A binder for this site has to cover hydrophobic side chains that lie among lysines, polar loops and backbone groups in need of hydrogen bonds. The target is a DUF3892 domain-containing protein from Bacillota, and the binder is a nanobody. All structures and binding changes described here are computational predictions, not experimental observations.

Target sequence: MKIVKVKKDNYGDIKQVMFDNGQVASVDKAIRMAAKSEINGVNVGRARNGRQTLRSNPDGQSKNNLMNLPTFE

Starting nanobody: QVKLQQSGGGLVQPGGSLRLSCAASESLSRDYLMGWYRQAPGNQRELVATISGDGTTYYADSVKGRFTISRDNAKNTVYLQMNNLEPGDTAVYYCNLLEFKPGIDVDEYWGQGTQVTVSS

The predicted pose of the binder on its target:
């Protein structure tokens, strides 16, 4: 599966993701899926506070970075 | 460039029904995602429903069981059947298309918007 849109909170943090089949998941579920290698182009990272995060794999194309994806509110 | 032409909408009483249409100006490959978003005054645009090229659907919780998204591939058209409308469904409804091209390229298109008003 591939992430195509995101929903962000007021601080710009990703809270939900939309996949290319239109299904929507929480960022926590997406992290669990990424840990199982079920999502193309992403991996699990860690924030400075130790919290797991969803991270884009390096692919050289900035438009595919999670932070550059369109939002779906 | 794909253009999205919306039709339908209007004024309806609570409990009523409307059908929205969104026609793409070009034939779509099987690798796309179409759907509707809505925006009420003072709110952010929110997802309503989507349908993928393989026919997979998604509905926001607020519309499940009341709204049905469908498509007619011969007409390059997606429909939103809205039943049991409530005043909270009042918004401008926007059609959206994501077209997935070879590689990792994604093009996004929006329709012009259609007003739906549910008066109580």
């Amino acid at each position: 599966m591939k992430i195509v849109k995101v929903k962000k909170d007021n601080y710009g943090d990703i809270k939900q993701v939309m996949f290319d089949n239109g299904q929507v998941a929480s960022v926590d579920k997406a992290i669990r899926m990424a840990a199982k290698s079920e999502i193309n182009g992403v991996n699990v990272g860690r924030a400075r506070n130790g919290r797991q995060t969803l991270r884009s794999n390096p692919d050289g194309q900035s438009k595919n970075n999670l932070m550059n994806l369109p939002t779906f509110e | 460039q794909v253009k999205l032409q919306q039709s339908g909408g209007g004024l309806v009483q609570p409990g009523g029904s409307l059908r929205l249409s969104c026609a793409a100006s070009e034939s779509l490959s099987r690798d796309y995602l179409m759907g509707w978003y809505r925006q009420a005054p003072g709110n952010q645009r929110e997802l309503v429903a989507t349908i993928s090229g393989d026919g997979t659907t998604y509905y926001a919780d607020s519309v499940k069981g009341r709204f049905t998204i469908s498509r007619d591939n011969a007409k390059n058209t997606v429909y939103l059947q809205m039943n049991n409308l409530e005043p909270g469904d009042t918004a401008v409804y926007y059609c959206n298309l994501l077209e997935f091209k070879p590689g990792i390229d994604v093009d996004e298109y929006w329709g012009q918007g259609t007003q739906v008003t549910v008066s109580s």

Residues are numbered sequentially along each chain, not by an antibody scheme. Initially, the nanobody's CDR2 loop lies against target residues Asn21 to Val24, while CDR3 reaches Val4, Lys5 and the loop around Lys63. Each variant is compared with its parent sequence, the best design so far.

## Variant 1: Ser52→Thr and Leu98→Gly

Ser52 in CDR2 rests against target Asn21, and Leu98 in CDR3 covers the target strand at Val4 and Lys5. The substitutions are predicted to destabilize the complex and are dropped. No reliable binding pose emerges, so lost packing at position 98 is only a possible cause.

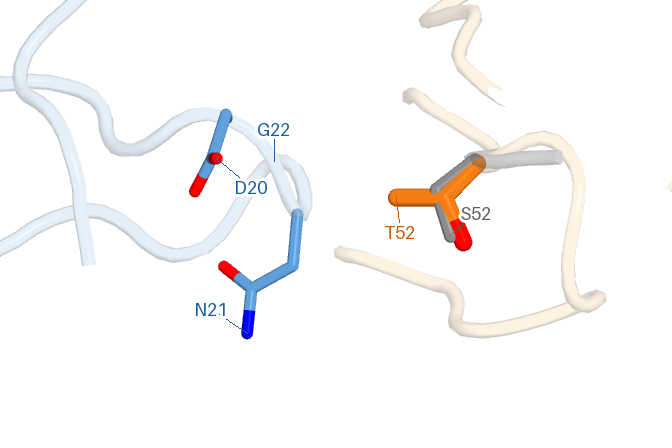
Ser52→Thr overlaid on the parent's pose, with the old side chain gray, the new one orange, and target Asp20, Asn21 and Gly22 blue. The close-ups each come from a single predicted structure, whose polar contacts are dashed; only those that persist from model to model count as bonds in the text.

## Variant 2: Asp105→Asn

Asp105 in CDR3 forms a salt bridge with target Lys63, and asparagine keeps its shape without the charge. This variant is far superior by the score and becomes the parent sequence.

Asn105 only grazes the target, but binder Lys101 and Gly103 gain backbone hydrogen bonds to target Lys2, and binder Ile104 trades target Gln61 for Gly41. Elsewhere, binder Leu47 and Thr57 lose their contacts with target Phe72 and Gln23, respectively. Giving up the salt bridge may free CDR3 to settle into a better position.

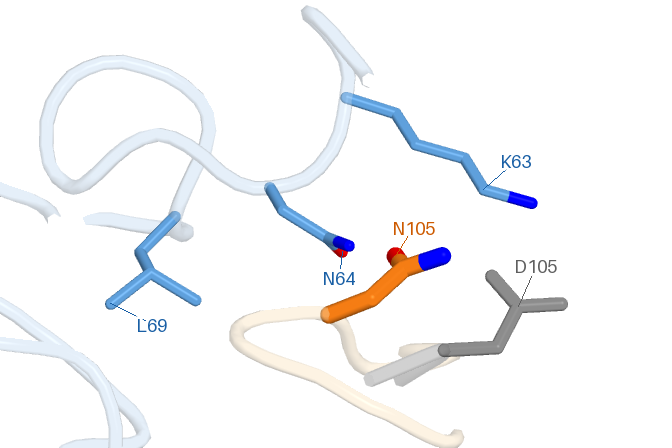
Asp105→Asn near target Lys63, Asn64 and Leu69, with the old binder overlaid on the new pose.

## Variant 3: Ile104→Leu and Val106→Ala

In CDR3, Ile104 nestles among target Gly41, Ser56, Asn64, Leu66 and Leu69, with a backbone hydrogen bond to Asn64. Binder Val106 meets target Val4, Leu69 and Pro70. The variant is inferior by the score and is set aside.

Leu104 contacts target Asn65 and Leu66, while Ala106 hardly reaches valine's partners. Alanine may leave that hydrophobic patch poorly covered, though neither substitution is tested alone.

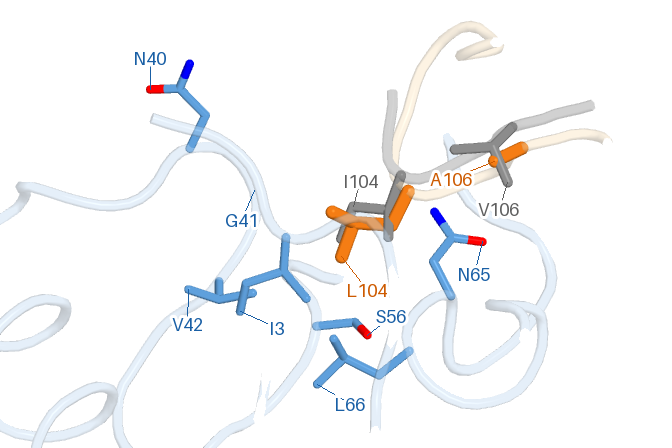
Ile104→Leu and Val106→Ala, with target residues including Gly41, Ser56, Asn65 and Leu66.

## Variant 4: Leu98→Trp and Asn105→Tyr

Aromatic rings replace Leu98, which lies on target Val4 and Lys5, and Asn105, which brushes target Lys2, Lys63, Asn64 and Leu69. The pair is predicted to destabilize the complex greatly. The nanobody cannot be placed with confidence, perhaps because one or both rings lack room.

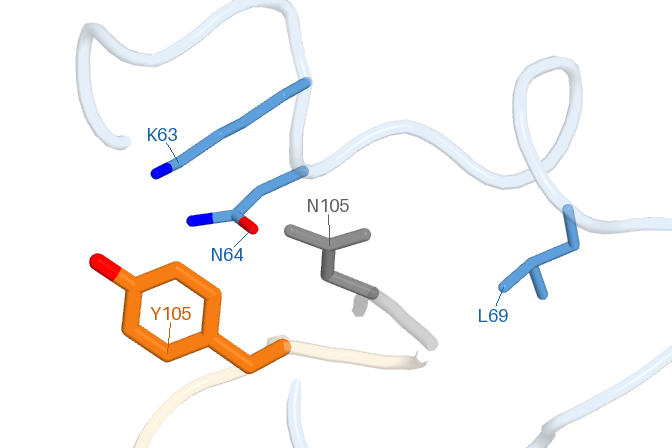
Asn105→Tyr overlaid on the parent's pose near target Lys63, Asn64 and Leu69.

## Variant 5: Ile104→Glu and Asn105→Trp

Ile104, whose partners include target Leu66 and Leu69, becomes acidic, while the lightly engaged Asn105 becomes bulky. By the score, the result is far inferior, and its pose is uncertain. Burying a carboxylate beside leucines is probably costly, although the tryptophan could also contribute.

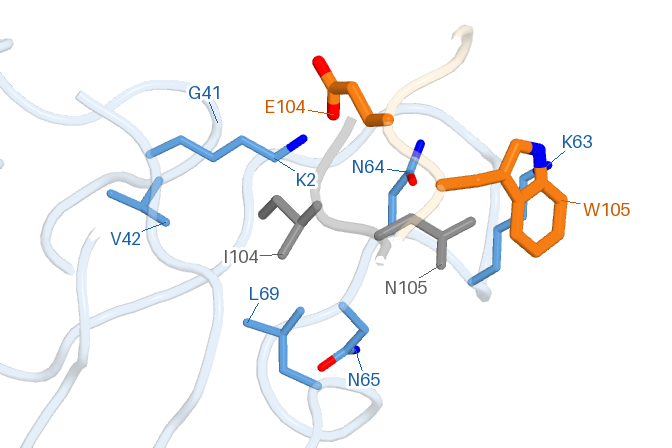
Ile104→Glu and Asn105→Trp overlaid on the parent's pose near target Lys2, Gly41, Asn64 and Leu69.

## Variant 6: Leu33→Tyr and Ser52→Asp

Leu33 in CDR1 sits against target Met18 and Gly22, and binder Ser52 skims target Asp20 and Asn21. A large destabilization is predicted, with no dependable structure. Tyrosine might crowd the target strand, and the new aspartate might repel target Asp20.

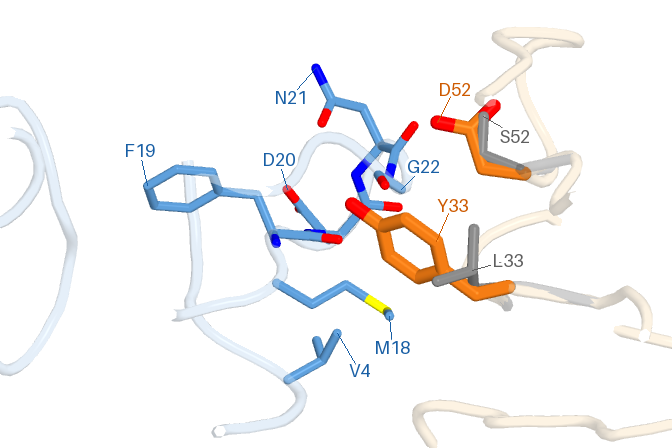
Leu33→Tyr and Ser52→Asp overlaid on the parent's pose beside target Val4 and Met18 through Gly22.

## Variant 7: Ser52→Asp and Tyr58→His

The same aspartate now accompanies a change at Tyr58, a CDR2 residue lying along target Gly22, Gln23 and Val24. This combination is far inferior by the score and yields no trustworthy pose. Suspicion falls on Asp52 again, but it never appears alone.

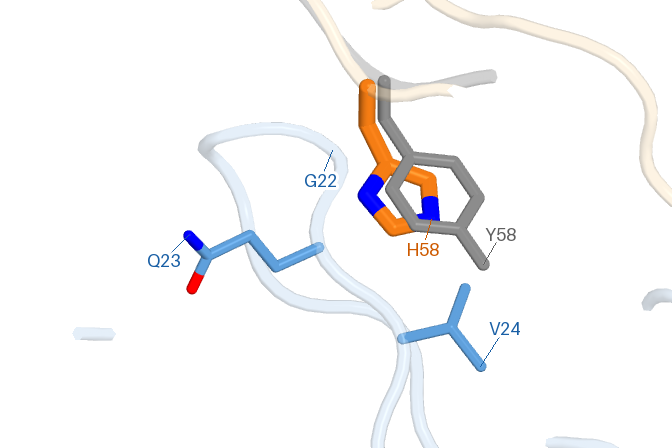
Tyr58→His beside target Gly22, Gln23 and Val24.

## Variant 8: Gly103→Pro

Gly103 in CDR3 makes a backbone hydrogen bond to target Lys2. Proline here is predicted to destabilize the complex severely, leaving the binding geometry unresolved. Its ring restricts the backbone and removes the amide hydrogen, so the loop may be unable to take the shape glycine allows.

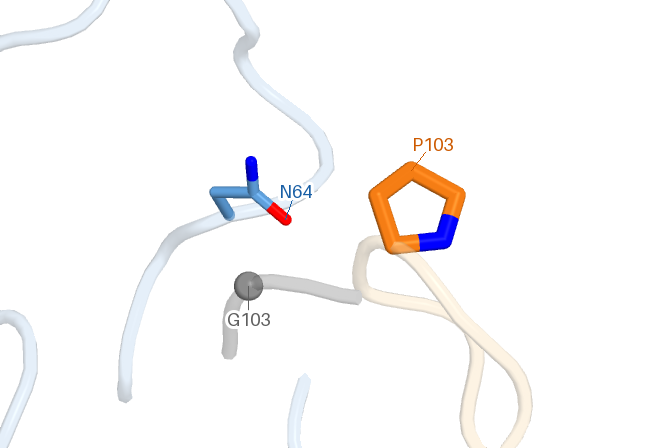
Gly103→Pro overlaid on the parent's pose near target Asn64.

## Variant 9: Leu98→Val and Ile104→Leu

Leu98, on target Val4 and Lys5, is shortened, and Ile104, beside target Asn64 and Leu66, changes its branching. Together they are predicted to stabilize the complex, and both enter the parent sequence.

Val98 keeps only a light touch, while Leu104 fits against target Ser56, Asn64, Asn65 and Leu66. In CDR2, Thr50 gains contact with target Met18 and a hydrogen bond to the Gly22 backbone, and Thr57 recovers its bond to target Gln23, though some other contacts disappear. The benefit may come from a reseating of the nanobody, which cannot be credited to either substitution alone.

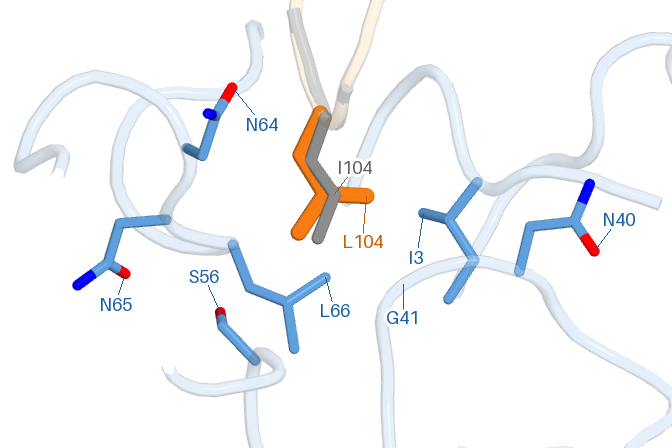
Ile104→Leu among target residues including Ser56, Asn64, Asn65 and Leu66.

## Variant 10: Gly103→Arg

A long, charged side chain is added at Gly103, whose backbone bonds to target Lys2. The variant is far inferior by the score. Arg103 touches target Asp59 and Asn64 instead, and binder Thr50 loses its new contacts. Taken with the proline result, this suggests that the loop needs glycine's small size or backbone freedom.

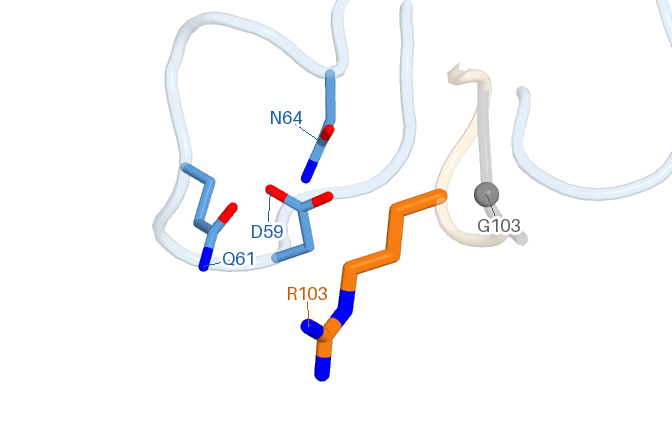
Gly103→Arg near target Asp59, Gln61 and Asn64.

## Variant 11: Leu33→Phe

Leu33, against target Met18 and Gly22, becomes aromatic while staying hydrophobic. This is predicted to destabilize the complex strongly, and no convincing pose is found. Ring bulk is a plausible problem, which would also fit the earlier tyrosine result.

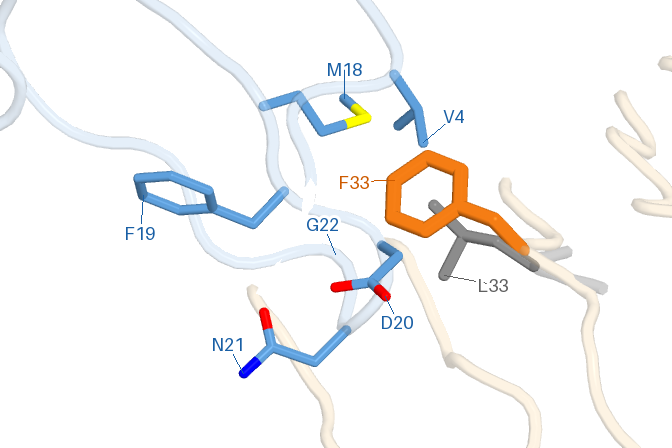
Leu33→Phe overlaid on the parent's pose beside target Val4 and Met18 through Gly22.

## Variant 12: Asn105→Tyr and Glu108→Arg

Asn105 lightly touches target Lys2 and Leu69. Further along CDR3, Glu108 forms a salt bridge with target Lys5 and leans on Pro70. The variant proves far inferior by the score, with its placement in doubt. Reversing the charge beside Lys5 probably turns attraction into repulsion, although Tyr105 may share the blame.

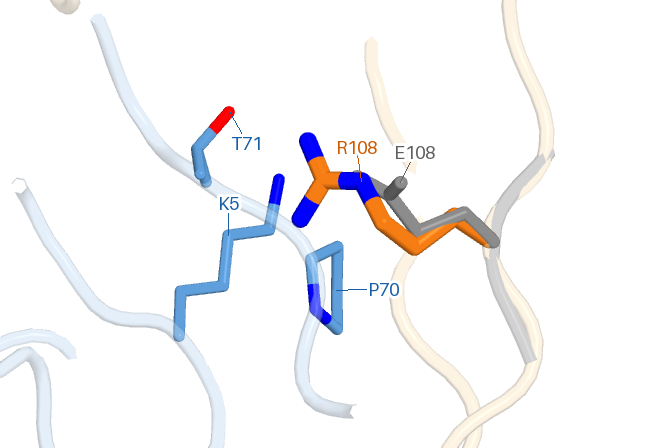
Glu108→Arg overlaid on the parent's pose near target Lys5, Pro70 and Thr71.

## Variant 13: Tyr58→Asn and Phe100→Leu

Tyr58 contacts target Gln23 and Val24, while Phe100 in CDR3 covers target Val4 and Asp20. Predicted stability is essentially unchanged, so the parent sequence stays.

Leu100 keeps the same partners. Asn58 lies against target Gly22 and Gln23 and hydrogen-bonds to the Asn21 backbone, but binder Thr50 and Ser52 lose contacts. These gains and losses may cancel.

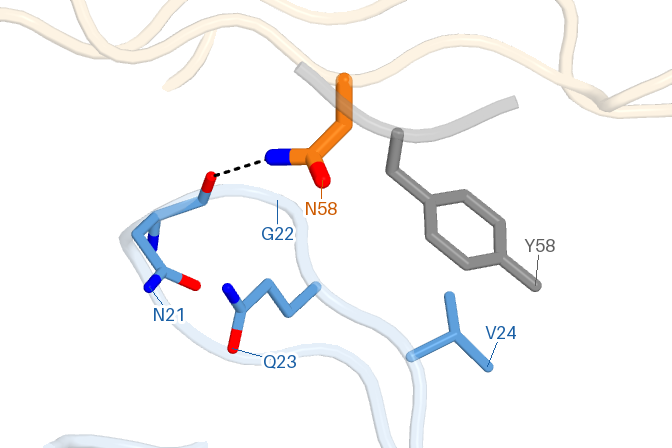
Tyr58→Asn beside target Asn21 through Val24.

## Variant 14: Leu33→Tyr and Thr50→Val

Leu33 and Thr50 both meet target Met18 and Gly22, with Thr50 hydrogen-bonding to the Gly22 backbone. The substitutions are predicted to destabilize the complex sharply, and the pose is unreliable. Valine lacks threonine's hydroxyl, but an aromatic ring at position 33 could be explanation enough.

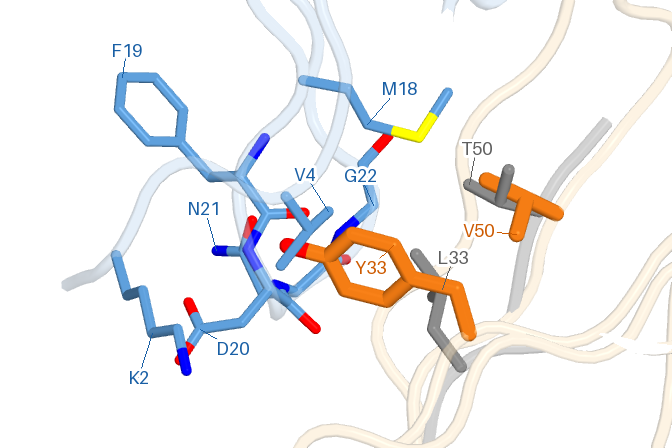
Leu33→Tyr and Thr50→Val overlaid on the parent's pose near target Lys2, Val4 and Met18 through Gly22.

## Variant 15: Thr57→Arg and Tyr58→Arg

In CDR2, Thr57 has a backbone hydrogen bond to target Gln23, and Tyr58 rests on target Gln23 and Val24. The double arginine is about level with its parent by the score and is not kept.

Arg57 makes no lasting contact, while Arg58 finds the same partners as Asn58 did, and binder Thr50 again disengages. This edge of the interface seems to tolerate quite different side chains.

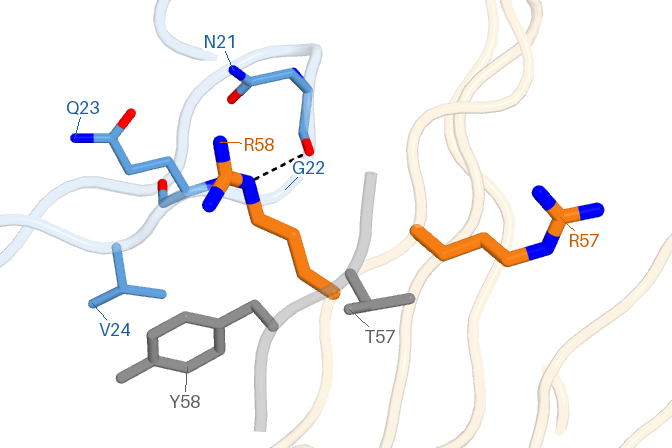
Thr57→Arg and Tyr58→Arg beside target Asn21 through Val24.

## Variant 16: Met34→Leu and Tyr58→Asn

Met34 in CDR1 has no persistent target contact, whereas Tyr58 lies on target Gln23 and Val24. The variant is superior by the score and becomes the parent sequence.

Leu34 also stays off the target, and Asn58 touches target Gly22 and Gln23. Binder Leu33 loses target Met18, and Thr50 loses both Met18 and Gly22. These contacts do not explain the gain. Since Asn58 also occurs in a neutral variant, Leu34 may help indirectly, but it is not tested alone.

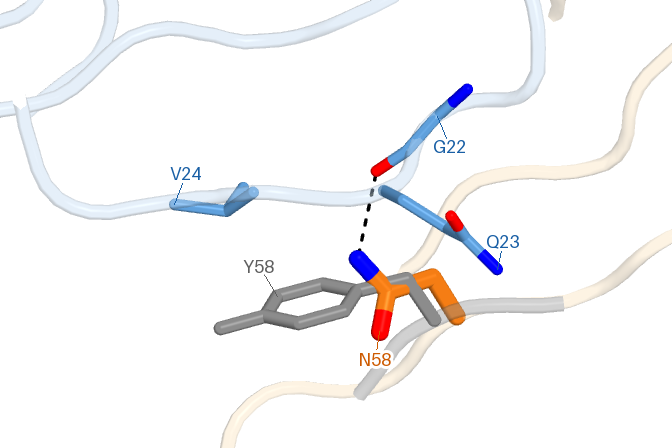
Tyr58→Asn beside target Gly22, Gln23 and Val24.

## Variant 17: Phe100→Ile and Gly103→Pro

Phe100 covers target Val4 and Asp20, and Gly103 holds its backbone bond to target Lys2. The pair is predicted to destabilize the complex and is discarded.

Ile100 retains phenylalanine's partners and Pro103 touches target Asn64, but binder positions 101 and 103 both lose their hydrogen bonds to Lys2. That loss is the likelier cause, given the other replacements of Gly103.

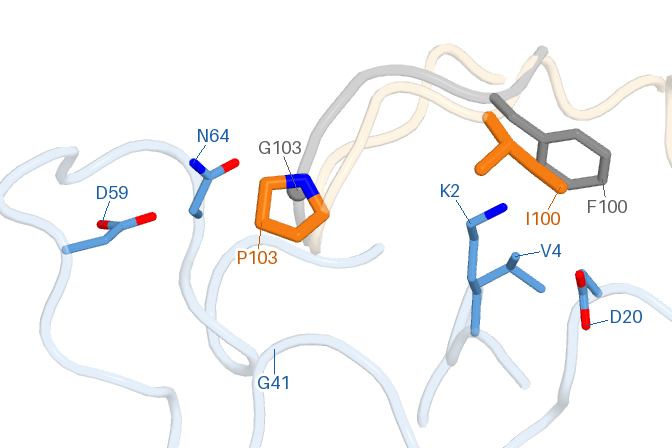
Phe100→Ile and Gly103→Pro, with target residues including Lys2, Val4, Asp20 and Asn64.

## The resulting design

The best design is variant 16, which carries Met34→Leu, Tyr58→Asn, Leu98→Val, Ile104→Leu and Asp105→Asn. It is far superior to the starting nanobody by the score, although its predicted interface is only moderately confident.

Final nanobody: QVKLQQSGGGLVQPGGSLRLSCAASESLSRDYLLGWYRQAPGNQRELVATISGDGTTNYADSVKGRFTISRDNAKNTVYLQMNNLEPGDTAVYYCNLVEFKPGLNVDEYWGQGTQVTVSS

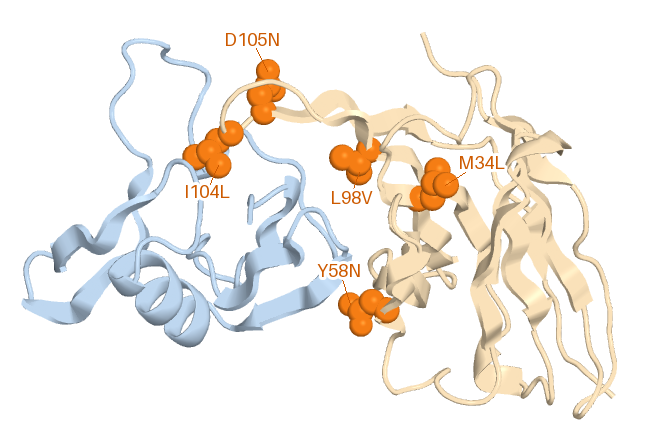
The whole final complex, with the target pale blue, the binder pale orange and side chains that differ from the start as orange spheres.

## What this target wants

The predictions favor a CDR3 that makes backbone hydrogen bonds to target Lys2 from binder positions 101, 103 and 105. That arrangement goes with glycine at 103 and neutral asparagine at 105, which is preferred to aspartate even at the cost of a salt bridge. Target Lys5, by contrast, keeps an acidic partner in binder Glu108, along with hydrogen bonds from Tyr37 and Asn96.

Hydrophobic side chains surround these polar anchors. Binder Leu104 sits by target Val42 and Leu66, Val106 covers target Val4 and Pro70, and Phe100 also meets Val4. From the framework, Tyr37 and Leu47 cover target Phe72 and Met18, respectively. Leucine is favored at binder position 33, while 57 and 58 appear more permissive.

The clearest things to avoid are an aromatic ring at binder position 33 and replacement of Gly103. On the weaker evidence of paired substitutions, the predictions also disfavor acids at 52 or 104, glycine or tryptophan at 98, large aromatics at 105, alanine at 106 and a positive charge at 108.